Biochemist: The target is small ribosomal subunit protein uS8 from Anaeromyxobacter sp.: MSFTDPIGDMLTRIRNASSARHEKVLVPASRLKVRIAEVLREEGFIKDFVLHEDGVQGAITIVLKYSADREPAISDIKRVSKPGLRRYVATDSIPRVLNGMGVAILSTSKGVMVDREARKQKVGGELICTVW

The starting nanobody, numbered sequentially along its chain, is: QGQLVESGGGLVQPGGSLRLSCADAGSTSRSKLSAWYRQAPGKERELVARIKSDGYAYYADFVKGRFTISRDNAKSTLYLQMNSLKPEDTAMYYCARVPKRGSEALLYWGQGTRVTVSA

Modelled complex:
Amino acid sequence: MSFTDPIGDMLTRIRNASSARHEKVLVPASRLKVRIAEVLREEGFIKDFVLHEDGVQGAITIVLKYSADREPAISDIKRVSKPGLRRYVATDSIPRVLNGMGVAILSTSKGVMVDREARKQKVGGELICTVW
Amino acid sequence: QGQLVESGGGLVQPGGSLRLSCADAGSTSRSKLSAWYRQAPGKERELVARIKSDGYAYYADFVKGRFTISRDNAKSTLYLQMNSLKPEDTAMYYCARVPKRGSEALLYWGQGTRVTVSA
């Protein structure tokens, strides 16, 4: 169920909105979701995001990114670690996504970061998702 | 089903410049992701730079502003402008592309072009 995996829900909303060529997608906010959006922006997969801190939970508006030919900047985004089956990797076991064309996003003791940064800082962690 | 063809390599002195090109001969499709990799003798192939179809580029740390990746979608050509070349940049340079249809998780590789930086 999507409420049992809020991160999976976020990624699914992004995937669906990107496939439909929507300009924006709204997701319920959380600190982890904000950090994931920051990484996606930094890596060029989304154009931007806006955090709306009104009410109880707040929301994130994610501004999707497309080429001049209206192709999404995100080709695929896949949840890896799930509440029912967590996936942790040591530094030497962090996967490469398409030989570095894509990224893996990890939650580590030093923060949420992409695979190359985790290798550089020599930390492992929970493998949240892959993006390319 | 085109082939990736790199060109523009050669022998250059330190501090010099080269511009690499990668043509997708026979292909009419645009790539979702394109990249330059390099491989020095005895080392693993490593990412130099990648560019998305929207023009957003990522560069490996060792590039440090010296290289620029770009693409001409009308010509289906990928470029790597390499400035301030160092002997450490000596390697075989390869272009790689991901086909436009996204269900395939395979990279298509060129045969490479050699860059030698020496006095």

Structural biologist: Every structure and outcome here reflects a computed view of the interface, not a laboratory measurement.

Biochemist: In the first round, would the binder bind better or worse after A96E+G102W?

Structural biologist: Far worse, by prediction, so the starting sequence remains the working design. In the binder's CDR3, A96 grazes target M101 and G102 grazes target W132. With the swaps, no reliable pose emerges. A charge and a bulky ring may fit poorly beside these hydrophobic residues, but either could be responsible.

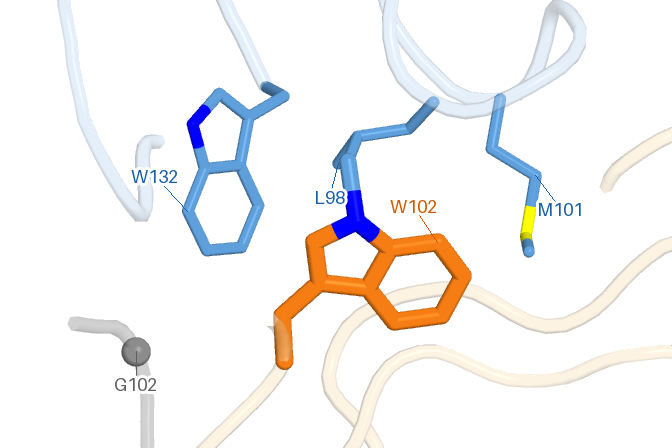
G102W near target L98, M101 and W132, with the old binder overlaid on the new pose, the old side chain gray, the new orange and target residues blue. In every panel, a dashed line is a polar contact in that particular model; some don't hold up in repeat predictions, and the text doesn't count them.

Biochemist: Does E104F+L107Y show enhanced affinity over the working design?

Structural biologist: No, predicted affinity is diminished, and both CDR3 swaps are dropped. Binder position 104 only exchanges a faint touch on target W132 for one on D76. Y107 keeps leucine's packing against target N99 and M101, adds L98 and hydrogen-bonds to N99. Meanwhile, binder R50 loses its hydrogen bond to the target's G100 backbone, so accommodating the rings may disturb other contacts.

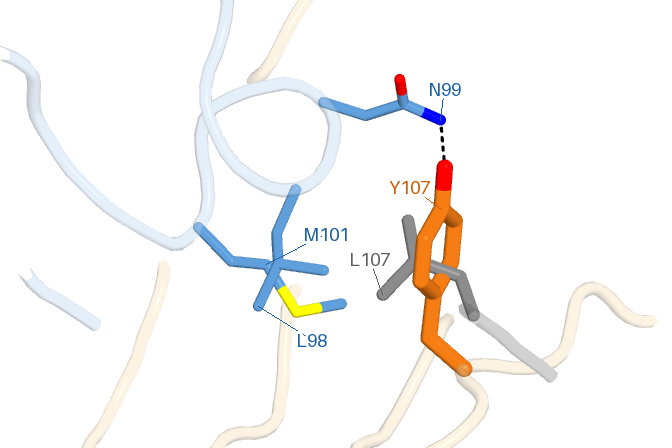
L107Y with target L98, N99 and M101.

Biochemist: Does K52R+S53P+L106F weaken or strengthen the grip?

Structural biologist: It strengthens the modelled grip, and this becomes the working design. In CDR2, K52 rests against target G44 and F45; R52 keeps F45 and hydrogen-bonds to the E43 backbone, a natural role for arginine. P53 packs against target E71 and P72, where serine only brushes S67 and E71. In CDR3, position 106 skims target L98 either way. This round alone cannot apportion the credit.

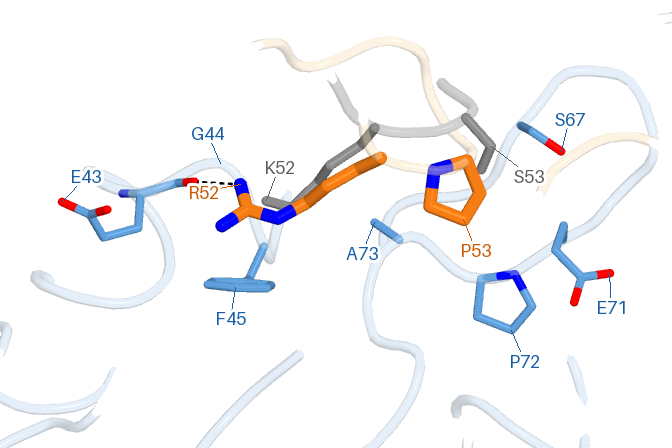
K52R+S53P with target E43, G44, F45, E71 and P72.

Biochemist: If the working design acquires L33P+S103G+L107I, which direction would binding move?

Structural biologist: Slightly downward in the prediction, so none is kept. In CDR1, L33 lies against target M101 and W132, while proline holds only W132. Binder L107 now spans target L98, N99 and M101, while isoleucine holds only N99. G103 gives up serine's faint contacts around target S75. Thinner coverage of the hydrophobic patch may explain the dip.

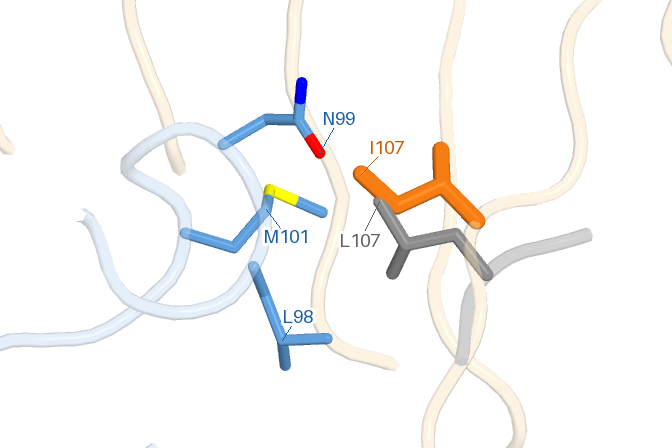
L107I beside target L98, N99 and M101.

Biochemist: Would it bind better or worse after A57T+S103G?

Structural biologist: Neither; binding is expected to be similar, and the working design stands. CDR2 position 57 has no consistent target contact as alanine or threonine. G103 again sheds only glancing contacts, which suggests they contribute little.

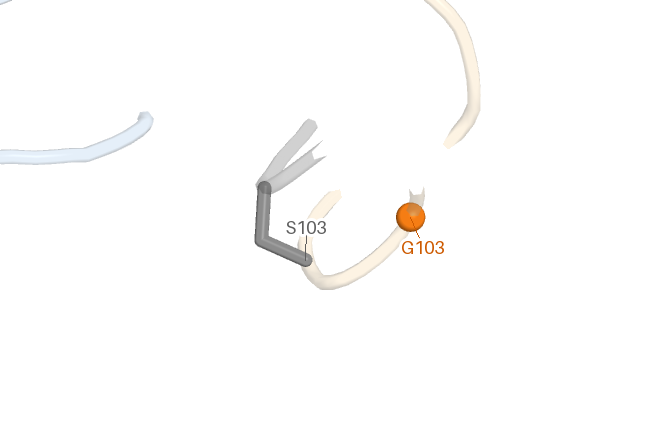
S103G, with the old binder overlaid on the new pose.

Biochemist: Does L33Y+P53T+L107Y enhance affinity?

Structural biologist: No, computed affinity is greatly diminished, and the swaps are discarded. Binder Y33 still meets target M101 and W132, and Y107 keeps leucine's partners while hydrogen-bonding to the target's L98 and N99 backbones. T53 loses proline's packing against target E71 and P72. Binder R50 again loses its bond to target G100. The tyrosines may be too bulky for this patch despite the added hydrogen bonds, though neither is tested alone.

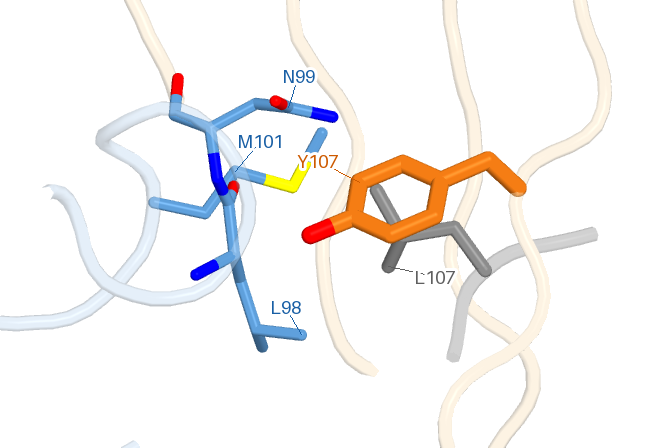
L107Y alongside target L98, N99 and M101.

Biochemist: Does L33V+L107V weaken or strengthen the grip?

Structural biologist: It strengthens the predicted grip slightly, and both swaps carry forward. Binder V33 retains target M101 and W132, while V107 retains L98 and M101 but releases N99. Nearby, binder K32 settles against target W132, and binder R30 gains a salt bridge to target D69. Smaller hydrophobic side chains may let CDR1 seat more comfortably.

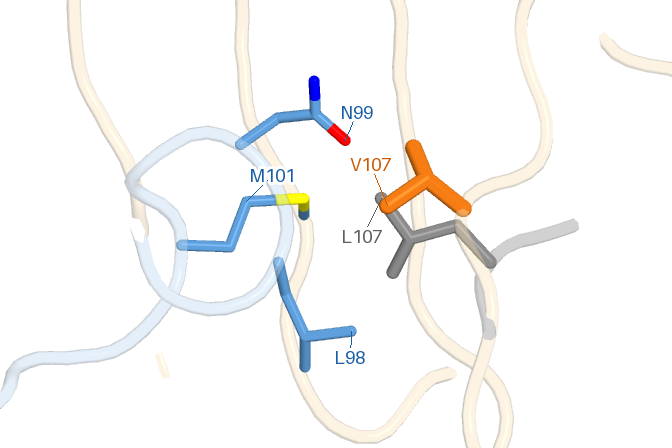
L107V with target L98, N99 and M101.

Biochemist: Suppose the working design acquires P53S. Which way would binding move?

Structural biologist: Upward, the prediction says, so the restored serine stays. By now proline only brushes target S67 and E71, and serine brushes S67. The contacts don't explain the gain, though serine may relax the CDR2 backbone. The earlier triple swap may therefore owe its benefit to K52R, L106F or both.

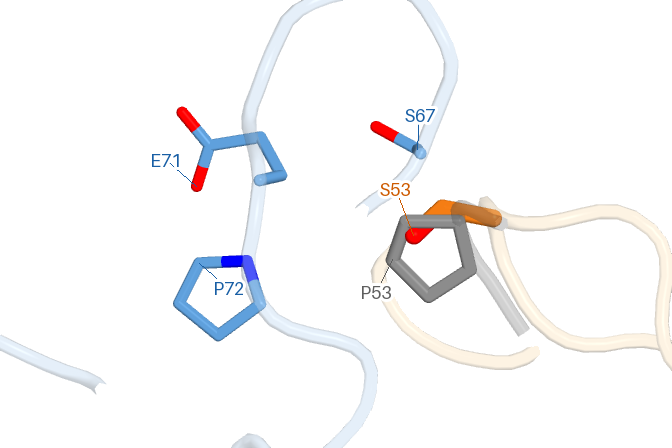
P53S near target S67, E71 and P72.

Biochemist: Would binding be better or worse after S34M+K100I?

Structural biologist: Neither, as modelled, so the pair is left out. In CDR1, S34 grazes target M101, whereas methionine finds no lasting partner. In CDR3, K100 has no stable contact, and isoleucine leans against target E71. A hydrocarbon beside a charged glutamate plausibly offers little.

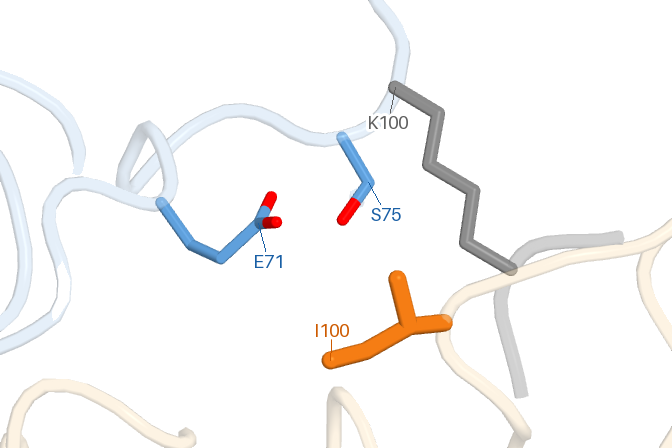
K100I with target E71 and S75.

Biochemist: Does the K32R variant show enhanced affinity?

Structural biologist: No, predicted affinity is comparable, and lysine stays. Binder K32 forms a salt bridge with target E71 and lies against W132. Arginine keeps W132 but trades the bridge for hydrogen bonds to target S75 and the P72 backbone. The two arrangements seem to be worth about the same.

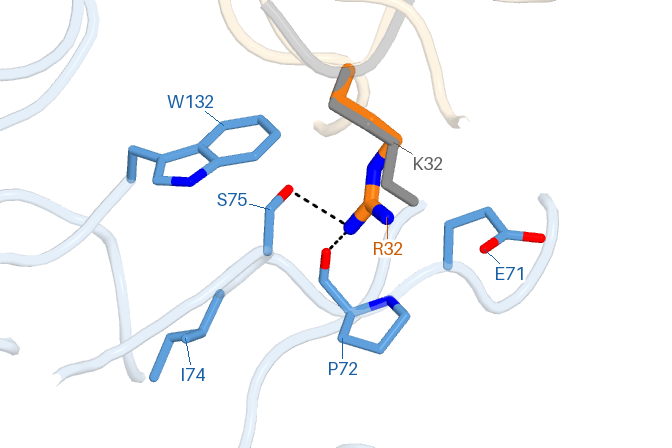
K32R with target E71, P72, S75 and W132.

Biochemist: Does S53P+K100I weaken or strengthen the grip?

Structural biologist: It weakens the computed grip, so neither is adopted. Binder I100 again meets target E71, and position 53 skims target S67 either way. However, binder R52 loses a hydrogen bond to the target's G44 backbone, and binder A35 loses its packing against target M101. Proline is the likelier cause, given the round that changes position 53 alone.

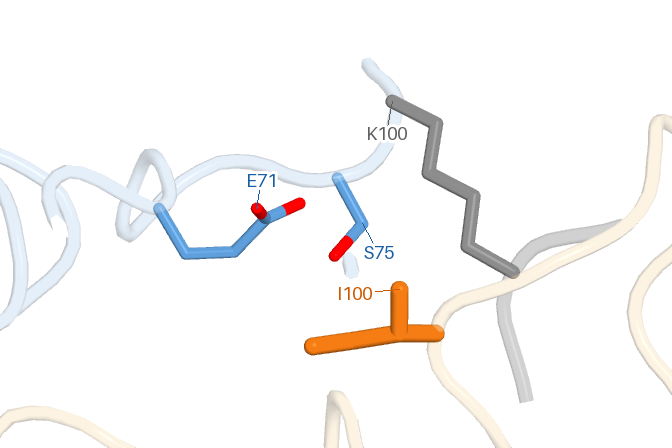
K100I beside target E71 and S75.

Biochemist: With R52Y+R97L+A105L added, which direction would binding move?

Structural biologist: Sharply downward by prediction, and the working design is unchanged. Beforehand, binder R52 hydrogen-bonds to the target's E43 and G44 backbones and rests against F45. In CDR3, R97 grazes target M101, and A105 nestles against L98 and W132. The variant has no dependable pose. Tyrosine may fail to replace arginine's bonds, or leucine may crowd alanine's space, but the effects cannot be separated.

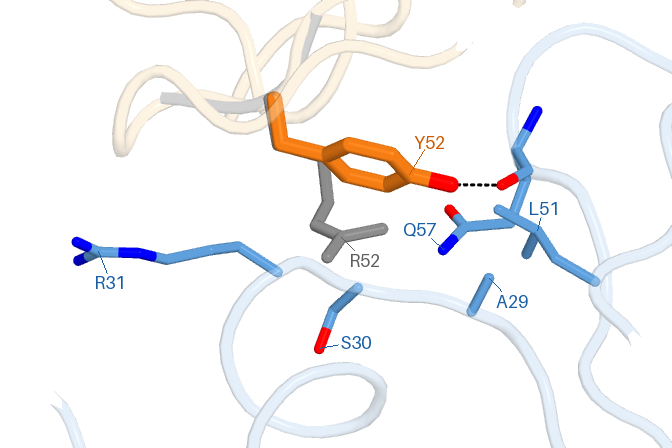
R52Y, with the old binder overlaid on the new pose and target A29, S30, R31, L51 and Q57 drawn.

Biochemist: Would it bind better or worse after R97W?

Structural biologist: Slightly worse, as modelled, so arginine remains. Both side chains only brush target M101. Target D69 exchanges its salt bridge with binder R30 for a hydrogen bond with binder T28, so the small cost may be indirect.

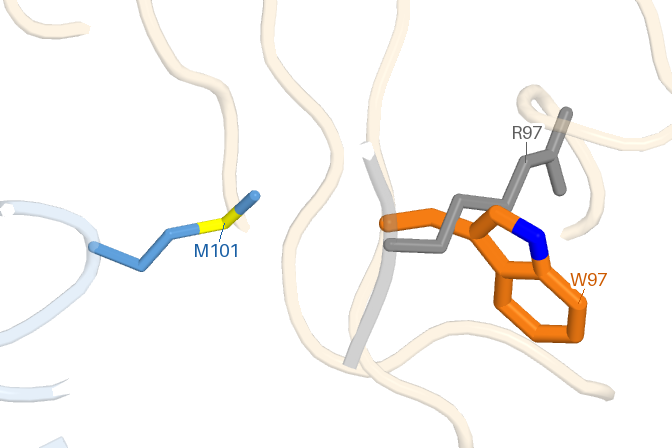
R97W near target M101.

Biochemist: Does K32S+S34M+S53P give enhanced affinity over the working design?

Structural biologist: No, expected affinity is diminished, and the swaps are set aside. Binder S32 loses lysine's salt bridge to target E71 and its packing against W132. Positions 34 and 53 still touch the target only lightly. The bridges from binder R30 to target D69 and binder D61 to target K120 also disappear. Both the lost charge pairs and the proline could contribute.

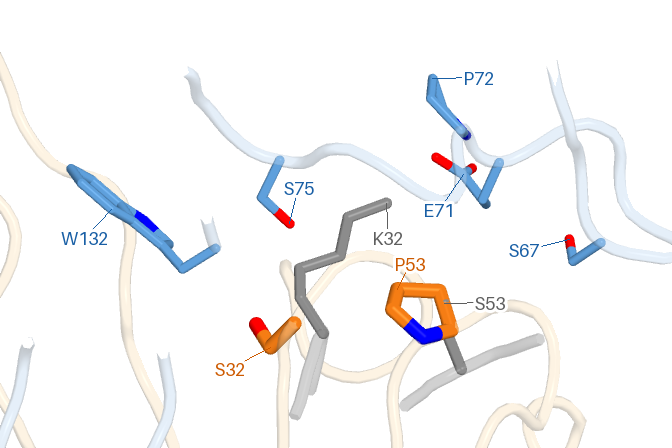
K32S+S53P with target S67, E71, P72, S75 and W132.

Biochemist: Which design comes out best overall?

Structural biologist: The one carrying L33V+K52R+L106F+L107V, predicted to bind far better than the start, with a confidently modelled interface: QGQLVESGGGLVQPGGSLRLSCADAGSTSRSKVSAWYRQAPGKERELVARIRSDGYAYYADFVKGRFTISRDNAKSTLYLQMNSLKPEDTAMYYCARVPKRGSEAFVYWGQGTRVTVSA

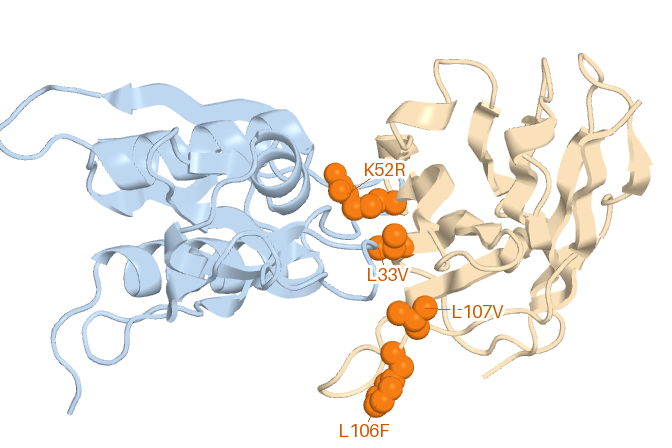
The whole final complex, target pale blue and binder pale orange, with side chains that differ from the start as orange spheres.

Biochemist: What does this target want from a binder?

Structural biologist: The predictions favor compact hydrophobic side chains over target L98, M101 and W132, supplied by binder V33, A35, V98, A105 and V107. Around them, they favor hydrogen-bond donors that reach the target's backbone: binder Y37 to N99, R50 to G100 and M101, R52 to E43 and G44, and Y56 to E42. Salt bridges join binder R30, K32, D54 and D61 to target D69, E71, K65 and K120, respectively, and arginine serves comparably at 32. Many of these positions are never varied, so their roles rest on modelled contacts alone.

In this design, the predictions prefer serine to proline at binder position 53 and, slightly, arginine to tryptophan at 97. With less certainty, because the swaps come in groups, they argue against tyrosine at 33 or 107, bulk at 102 or 105, an acid at 96, and giving up the basic side chains at 32 and 52.